Substitution studies of a nanobody against an MPN domain protein

The target is an MPN domain-containing protein from Alphaproteobacteria, and the binder is a 112-residue nanobody. Residues are numbered sequentially along each chain, without an antibody numbering scheme. All structures and binding outcomes here are computer predictions rather than measurements.

Target sequence: MIRLPRKGLRAIKAAGEGAYPFEACGLLVGRLGAGGVYDVTRVVPSGNVAIDATGRKDRFEIDPKLRFEIMRACEGTDDAIIGHYHSHPDHPAEPSRTDLAMAWDKEFVWVIVAVTKDGAGAVTAHIVAGDGFSAIPIELREAD

Starting binder: EVQLVESGGGLVQAGGSLRLSCVASGIISPTSERAWYRQPPGNERDWVATISPGRTNYADSVKGRFTVSRDNAKNTLYLQMNSLEPEDTATYYCWDAYNQIWGQGTLVTVSS

In silico complex, binder last:
Amino acid sequence: MIRLPRKGLRAIKAAGEGAYPFEACGLLVGRLGAGGVYDVTRVVPSGNVAIDATGRKDRFEIDPKLRFEIMRACEGTDDAIIGHYHSHPDHPAEPSRTDLAMAWDKEFVWVIVAVTKDGAGAVTAHIVAGDGFSAIPIELREAD
Amino acid sequence: EVQLVESGGGLVQAGGSLRLSCVASGIISPTSERAWYRQPPGNERDWVATISPGRTNYADSVKGRFTVSRDNAKNTLYLQMNSLEPEDTATYYCWDAYNQIWGQGTLVTVSS
């Protein structure tokens, strides 16, 4: 299960819509509990550095400078980088073979938003389980 | 709007069997991941089984006893539960990953 602030979901959708027809991406900051619950406290948009390097619409890469900055900011707190999100322009919110090949951190949660020219659609969440992805429930919480 | 409705719960003796069904009121993608969860009395909701195209996965506590299956033409998800134990007592929920929706739950009580 992933617990996500409602404003965080809106930010993910807006990022996906704004990057269309390219992939949006960003970091999920929060806590991974002993029971396997991902508790997201902050959603951090990233530039997609794969666009700059290749111009490809089917890839994403989190800015490594941003990842390092956020990691440093989390030091001494209860929060850490626990996952990331990306968008699928004109494709379902389902993990691809490319997403699986990029799954280096086995503890990361993957949030995927489907986006078309008409806006954001379905949003899903996944973790690595065995040799593939397993979908997990998204629980929205009201942000104060 | 898609809704999920579970059925087939009830009271059963230890060692018995039940088959749960989950019917969807709308179209579910044949590639969507579907799952069963359960909530024992006074406890958190636990994962039981998952089915996706070409794959099934089970919690260790139910492996070899439970079988998840789906009939996409009928929009129905099944859980066959064999060799039931008192610790299998829970409310069982079906779930659809793509739509992020839950059924209302069906109670299974296993008496010793």

The starting design sits on the target's S134–A135 strand and the stretch that follows it. Binder W95 in CDR3 lies against target A135, I136 and P137, and framework residues Y37 and W102 also meet P137. Binder Q100 hydrogen-bonds to the backbone of target I136 and I138, while binder Y98 covers target P92, A93, E94 and A122. In CDR1, T31 hydrogen-bonds to target E94, and E33 to target S134 and the A135 backbone. Each variant is made from, and compared with, the template, meaning the best design so far.

With E to Y at position 33, the binder is predicted to grip the target far less tightly. The glutamate made hydrogen bonds to the target strand, whereas the tyrosine variant has no reliable pose. A rigid aromatic ring may be hard to accommodate so close to target S134 and A135.

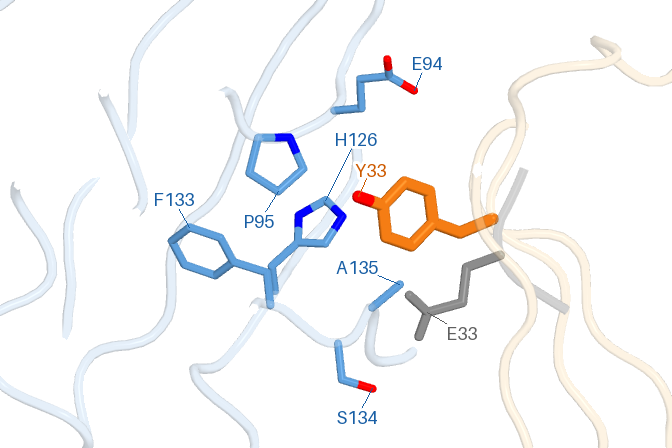
E to Y at binder position 33, with the old side chain in gray, the new one in orange, and target residues including E94, S134 and A135 in blue. Dashes in these pictures mark polar contacts in a single prediction; some don't hold up in repeat predictions, and the text doesn't count them.

The variant with E to S at position 33, Y to M at 98 and N to L at 99 is a stronger predicted binder than the template. Serine gives up the glutamate's hydrogen bonds and only grazes target A135. Methionine keeps target E94 and A122 but leaves P92 and A93, and position 99 makes no lasting contact before or after. Binder R55 in CDR2 picks up target G132 and the A129 backbone, while binder Q100 loses target I136 and P137. Smaller side chains may let CDR2 settle closer, but the three effects cannot be separated. This variant becomes the template.

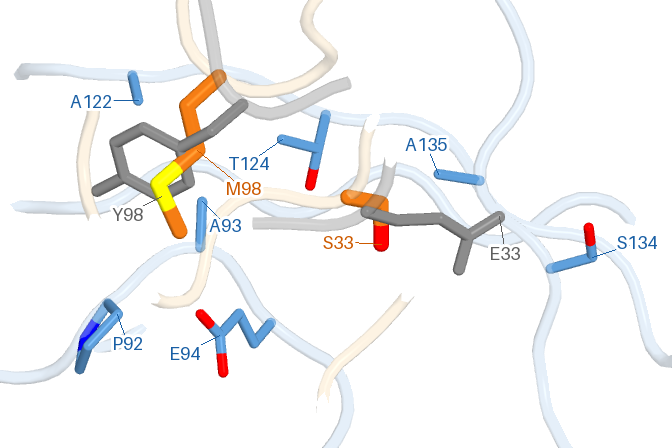
Y to M at 98 and E to S at 33, with target P92, E94, A122, S134 and A135.

Next come W to M at position 95 and A to S at 97, both in CDR3. The predicted outcome is a large loss of affinity, with no dependable pose. The tryptophan spanned target A135 through P137, and the alanine lightly touched target V123, T124 and A135. Methionine probably cannot replace a broad ring on this nonpolar surface, though the serine may share the blame.

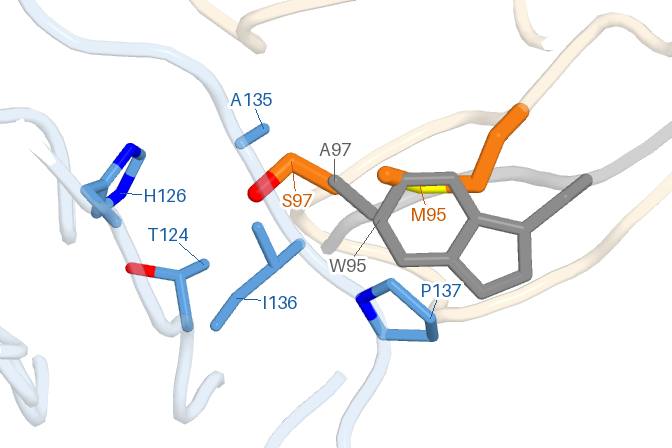
W to M at 95 and A to S at 97, with target T124, A135, I136 and P137.

With R to N at position 55 and Q to V at 100, the binder engages the target far less strongly in the model. The arginine donated hydrogen bonds to the backbone of target A129 and F133, and the glutamine bonded to that of I138. Asparagine has less reach and valine has no polar group, so either could account for the failure to settle on a pose.

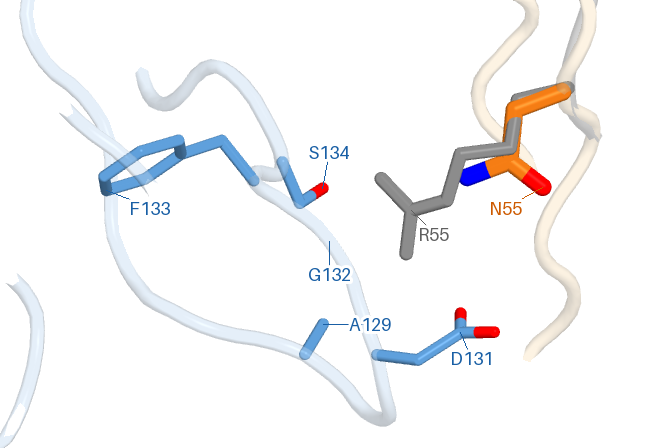
R to N at 55, overlaid on the template's pose, with target A129, G132 and F133.

Combining S to L at position 32 with R to V at 55 likely disfavors complex formation. Leucine rests on target E94, which the serine only brushed. Valine makes no lasting contact, forfeiting the arginine's backbone bonds and its packing against target G132 and F133. That loss is a plausible cause, although the leucine is not tested alone.

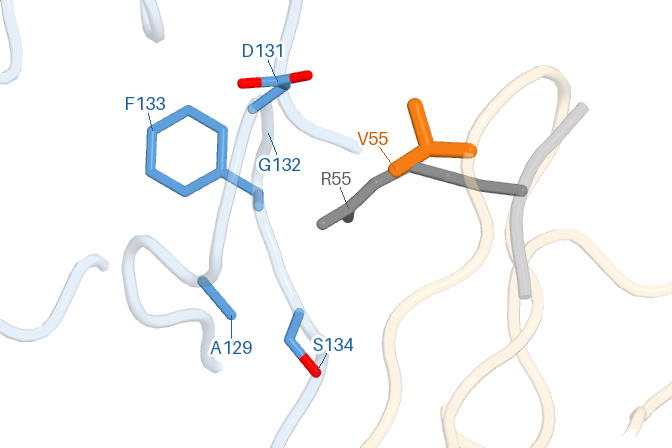
R to V at 55, with target A129, G132 and F133.

For A to L at position 97, the predicted affinity declines sharply. The alanine just reached target V123, T124 and A135, and with leucine the model finds no convincing pose. Light contact need not mean spare room: this site probably has space for little more than a methyl group.

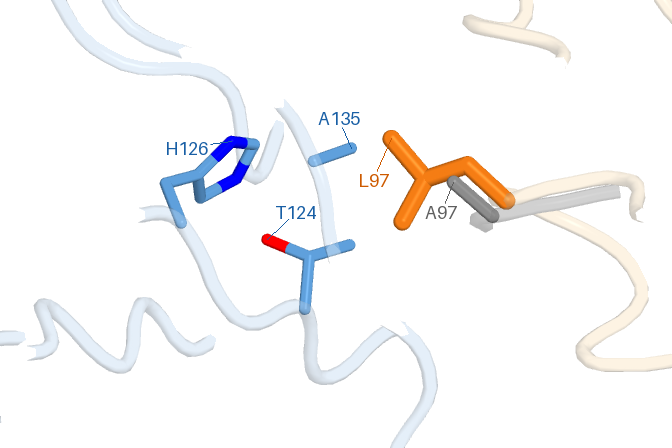
A to L at 97, with target T124, H126 and A135.

The form with T to P at position 50 and W to K at 95 is expected to hold the target much less tightly, and its pose is unresolved. The threonine in CDR2 only skimmed target S134, but proline could distort the binder's backbone. Lysine trades the ring on target A135 through P137 for a flexible, charged chain. Both variants lacking W95 fare badly, though each carries a second substitution.

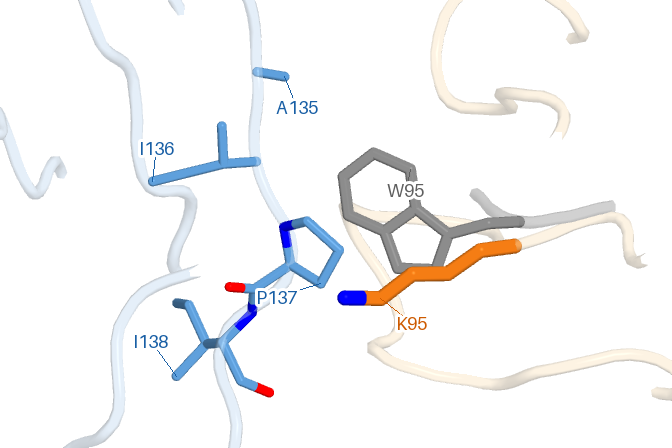
W to K at 95, overlaid on the template's pose, with target A135, I136, P137 and I138.

The variant with Q to L at position 100 is a far weaker predicted binder than the template. The glutamine both lay against target I138 and hydrogen-bonded to its backbone, and leucine leaves no trustworthy pose. Since leucine is similar in size but cannot make that bond, the amide appears to matter even beside a hydrophobic target residue.

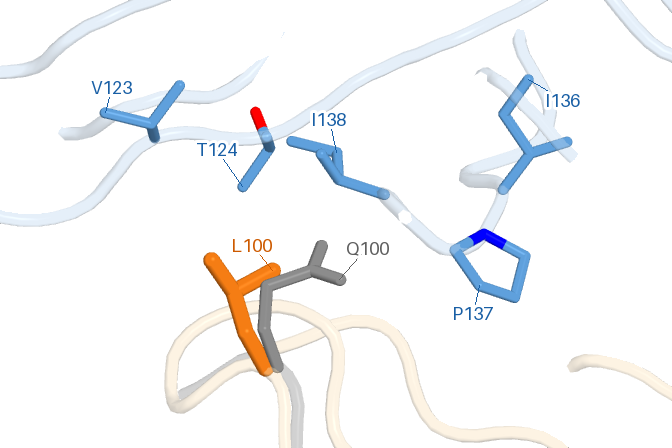
Q to L at binder position 100, overlaid on the template's pose, with target I136, P137 and I138.

For T to I at position 31, the prediction is essentially no change in affinity. The threonine's hydrogen bond to target E94 gives way to isoleucine packing against target P92. The two contacts may be of similar worth, and the template stays as it is.

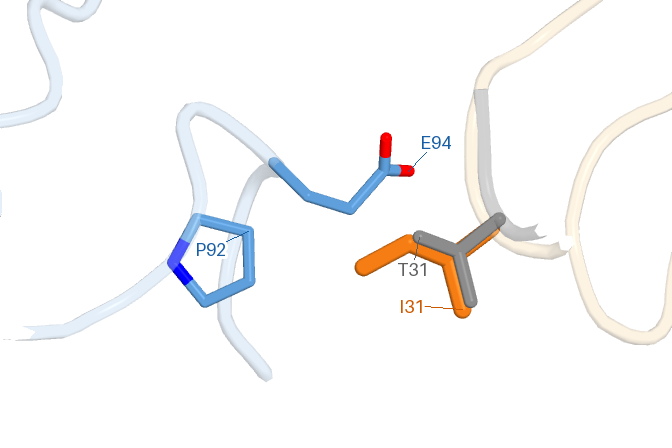
T to I at 31, with target P92 and E94.

With T to Y at position 31 and M to Q at 98, the modelled binder engages the target more strongly than the template does. Tyrosine lies on target P92 in place of the bond to E94, and glutamine keeps target A122 while releasing E94. Binder S33 now hydrogen-bonds to E94, and framework W47 meets target A129 and G130, while binder R55 loses its A129 bond and G132 packing. The gain may come from this rearrangement around E94. Both substitutions pass into the template.

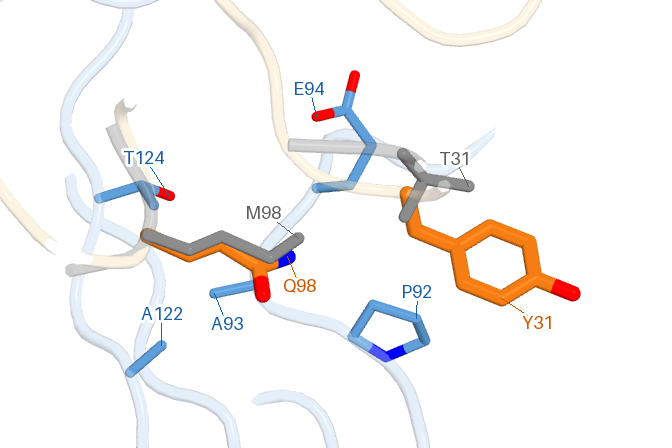
M to Q at 98 and T to Y at 31, with target P92, E94 and A122.

The reversion Y to T at position 31 likely favors complex formation, and this variant becomes the template. Both residues contact target P92, so the contacts do not explain the gain. The result does clarify the previous pair. This design differs from the template of two steps ago only by M to Q at 98, so the glutamine is beneficial without the tyrosine.

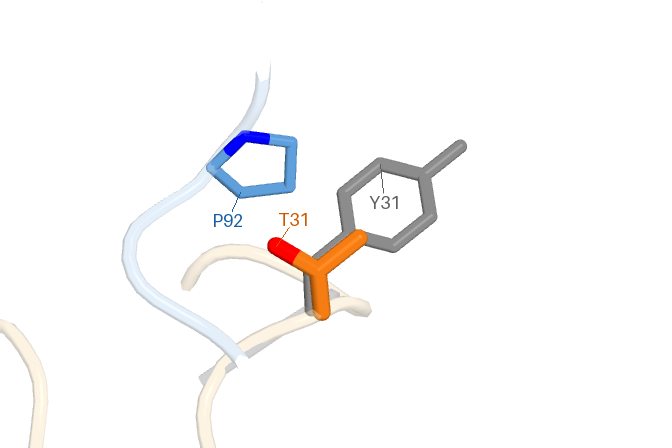
Y to T at 31, with target P92.

For S to Y at position 33, the computed affinity falls steeply. The serine's hydrogen bond to target E94 is replaced by broad contact with target E94, P95, H126, S134 and A135. Other contacts appear, including a salt bridge from binder R55 to target D131, but binder T31 leaves target P92 and binder W47 leaves A129 and G130. Tyrosine has now fared badly here in two backgrounds, suggesting that its bulk disturbs the fit however much surface it touches.

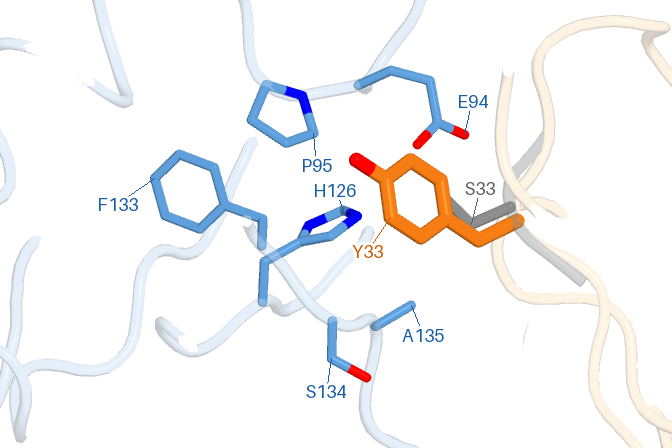
S to Y at 33, with target E94, P95, H126, S134 and A135.

With N to E at position 57 in CDR2, the binder is predicted to grip far less tightly. The asparagine hydrogen-bonded to the backbone of target G132 and F133 and to S134, and glutamate keeps only the S134 bond. Binder T31, S33 and W47 also lose contacts, despite gains at binder R55 and Q98. A carboxylate cannot donate to backbone carbonyls as an amide does, and nearby target D131 may repel it.

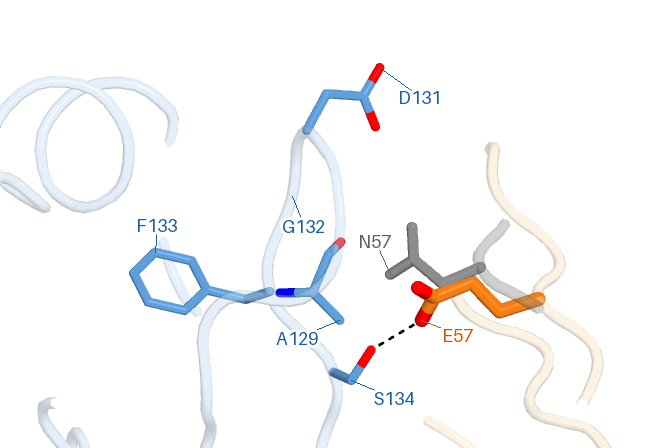
N to E at 57, with target D131, G132, F133 and S134.

The variant with S to D at position 32, T to D at 50 and R to L at 55 is predicted to be a much weaker binder. Binder D32 grazes target E94, and D50 turns packing against target S134 into a hydrogen bond. In this template R55 forms a salt bridge with target E94, lies against target L100 and bonds to the F133 backbone, whereas leucine touches only G132. Binder W47 and P53 lose contacts too. Removing a positive charge while adding two negative ones probably suits this acidic surface poorly.

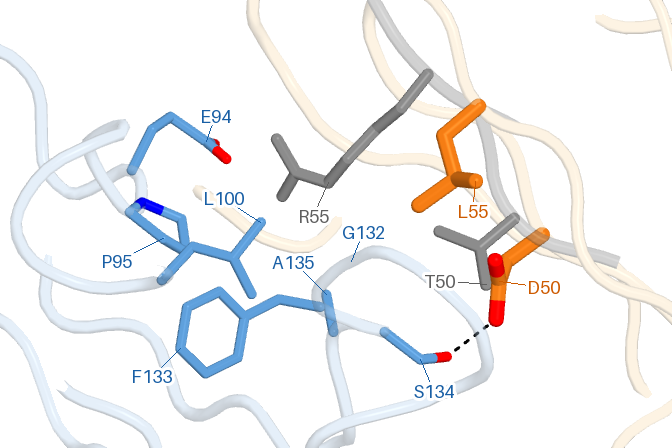
R to L at 55 and T to D at 50, with target E94, L100, G132, F133 and S134.

Another variant joins T to V at position 50, S to L at 52 and Q to E at 100. The model predicts a large loss of affinity and cannot place the binder with confidence. The threonine rested on target S134, the serine lightly met target E94, and the glutamine bonded to the target I138 backbone. Glutamate lacks the amide's donor, as valine and leucine did, but the two CDR2 substitutions could also contribute.

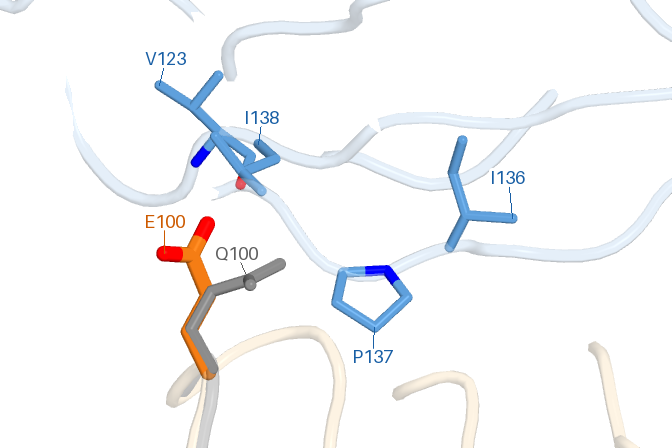
Q to E at binder position 100, overlaid on the template's pose, with target I136, P137 and I138.

With S to K at position 32 and S to N at 52, the binder is expected to engage the target far less strongly. Lysine makes a salt bridge with target E94 where serine had no stable contact, and asparagine bonds to target S134 instead of brushing E94. The pose shifts, however. Binder S33 moves from target E94 to A135, binder E44 pairs with target R3, and binder T31 and W47 lose target P92 and A129. The new polar contacts seem to come at the cost of the overall fit.

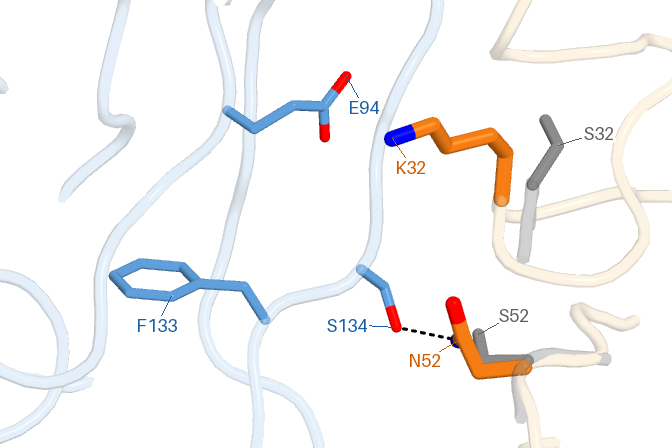
S to N at 52 and S to K at 32, with the template binder overlaid on the variant's pose, beside target E94, F133 and S134.

Together, T to S at position 31, P to R at 53 and Q to R at 98 likely disfavor complex formation strongly. Serine leaves target P92 and only skims E94. Arginine at 53 finds no lasting partner where proline lay against target E94, while arginine at 98 keeps A122. The contacts of binder S33 with E94 and of binder W47 with A129 and G130 vanish. No single culprit is identifiable, but added positive charge is evidently not enough.

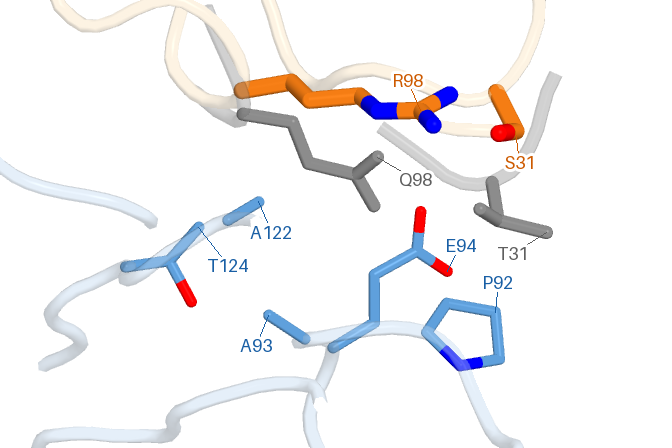
Q to R at 98 and T to S at 31, with target P92, E94 and A122.

The best design is the one produced by the reversion at position 31. It differs from the start by E to S at 33, Y to Q at 98 and N to L at 99. Its predicted binding is far better than the start's, and its modelled interface is confident.

Final binder: EVQLVESGGGLVQAGGSLRLSCVASGIISPTSSRAWYRQPPGNERDWVATISPGRTNYADSVKGRFTVSRDNAKNTLYLQMNSLEPEDTATYYCWDAQLQIWGQGTLVTVSS

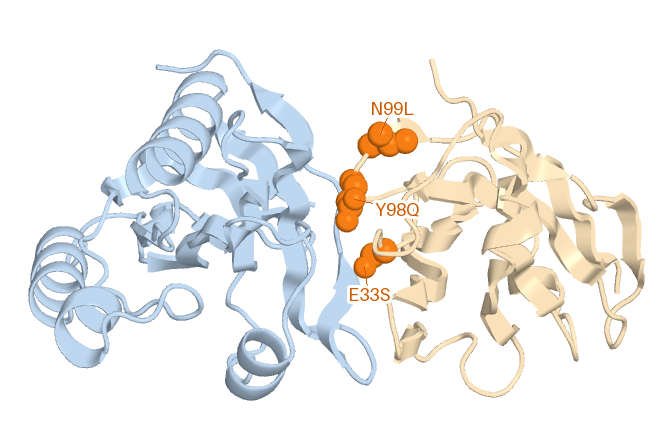
The whole final complex, with the target in pale blue, the binder in pale orange and the side chains that differ from the start as orange spheres.

The predictions favor a binder that covers the target's nonpolar A135–P137 patch with aromatic side chains, here W95 supported by Y37 and W102, while W47 covers target A129 and G130. They favor amides facing exposed target backbone: binder N57 at G132 and F133, and binder Q100 at I138. They also appear to favor the reach and charge of binder R55, which meets target E94 and F133, although it is only replaced alongside other substitutions. Binder K63 adds a salt bridge to target D131.

Elsewhere the models prefer modest side chains on the binder: serine at 33 bonding to target E94, alanine at 97, threonine at 31 against target P92, and glutamine over methionine at 98 against target A122. They argue against bulk at 33 or 97, against giving up the amides at 57 or 100, and against adding acidic residues to CDR2. New contacts are not favored when they displace the binder from the target's P92–E94 and A129–G130 regions.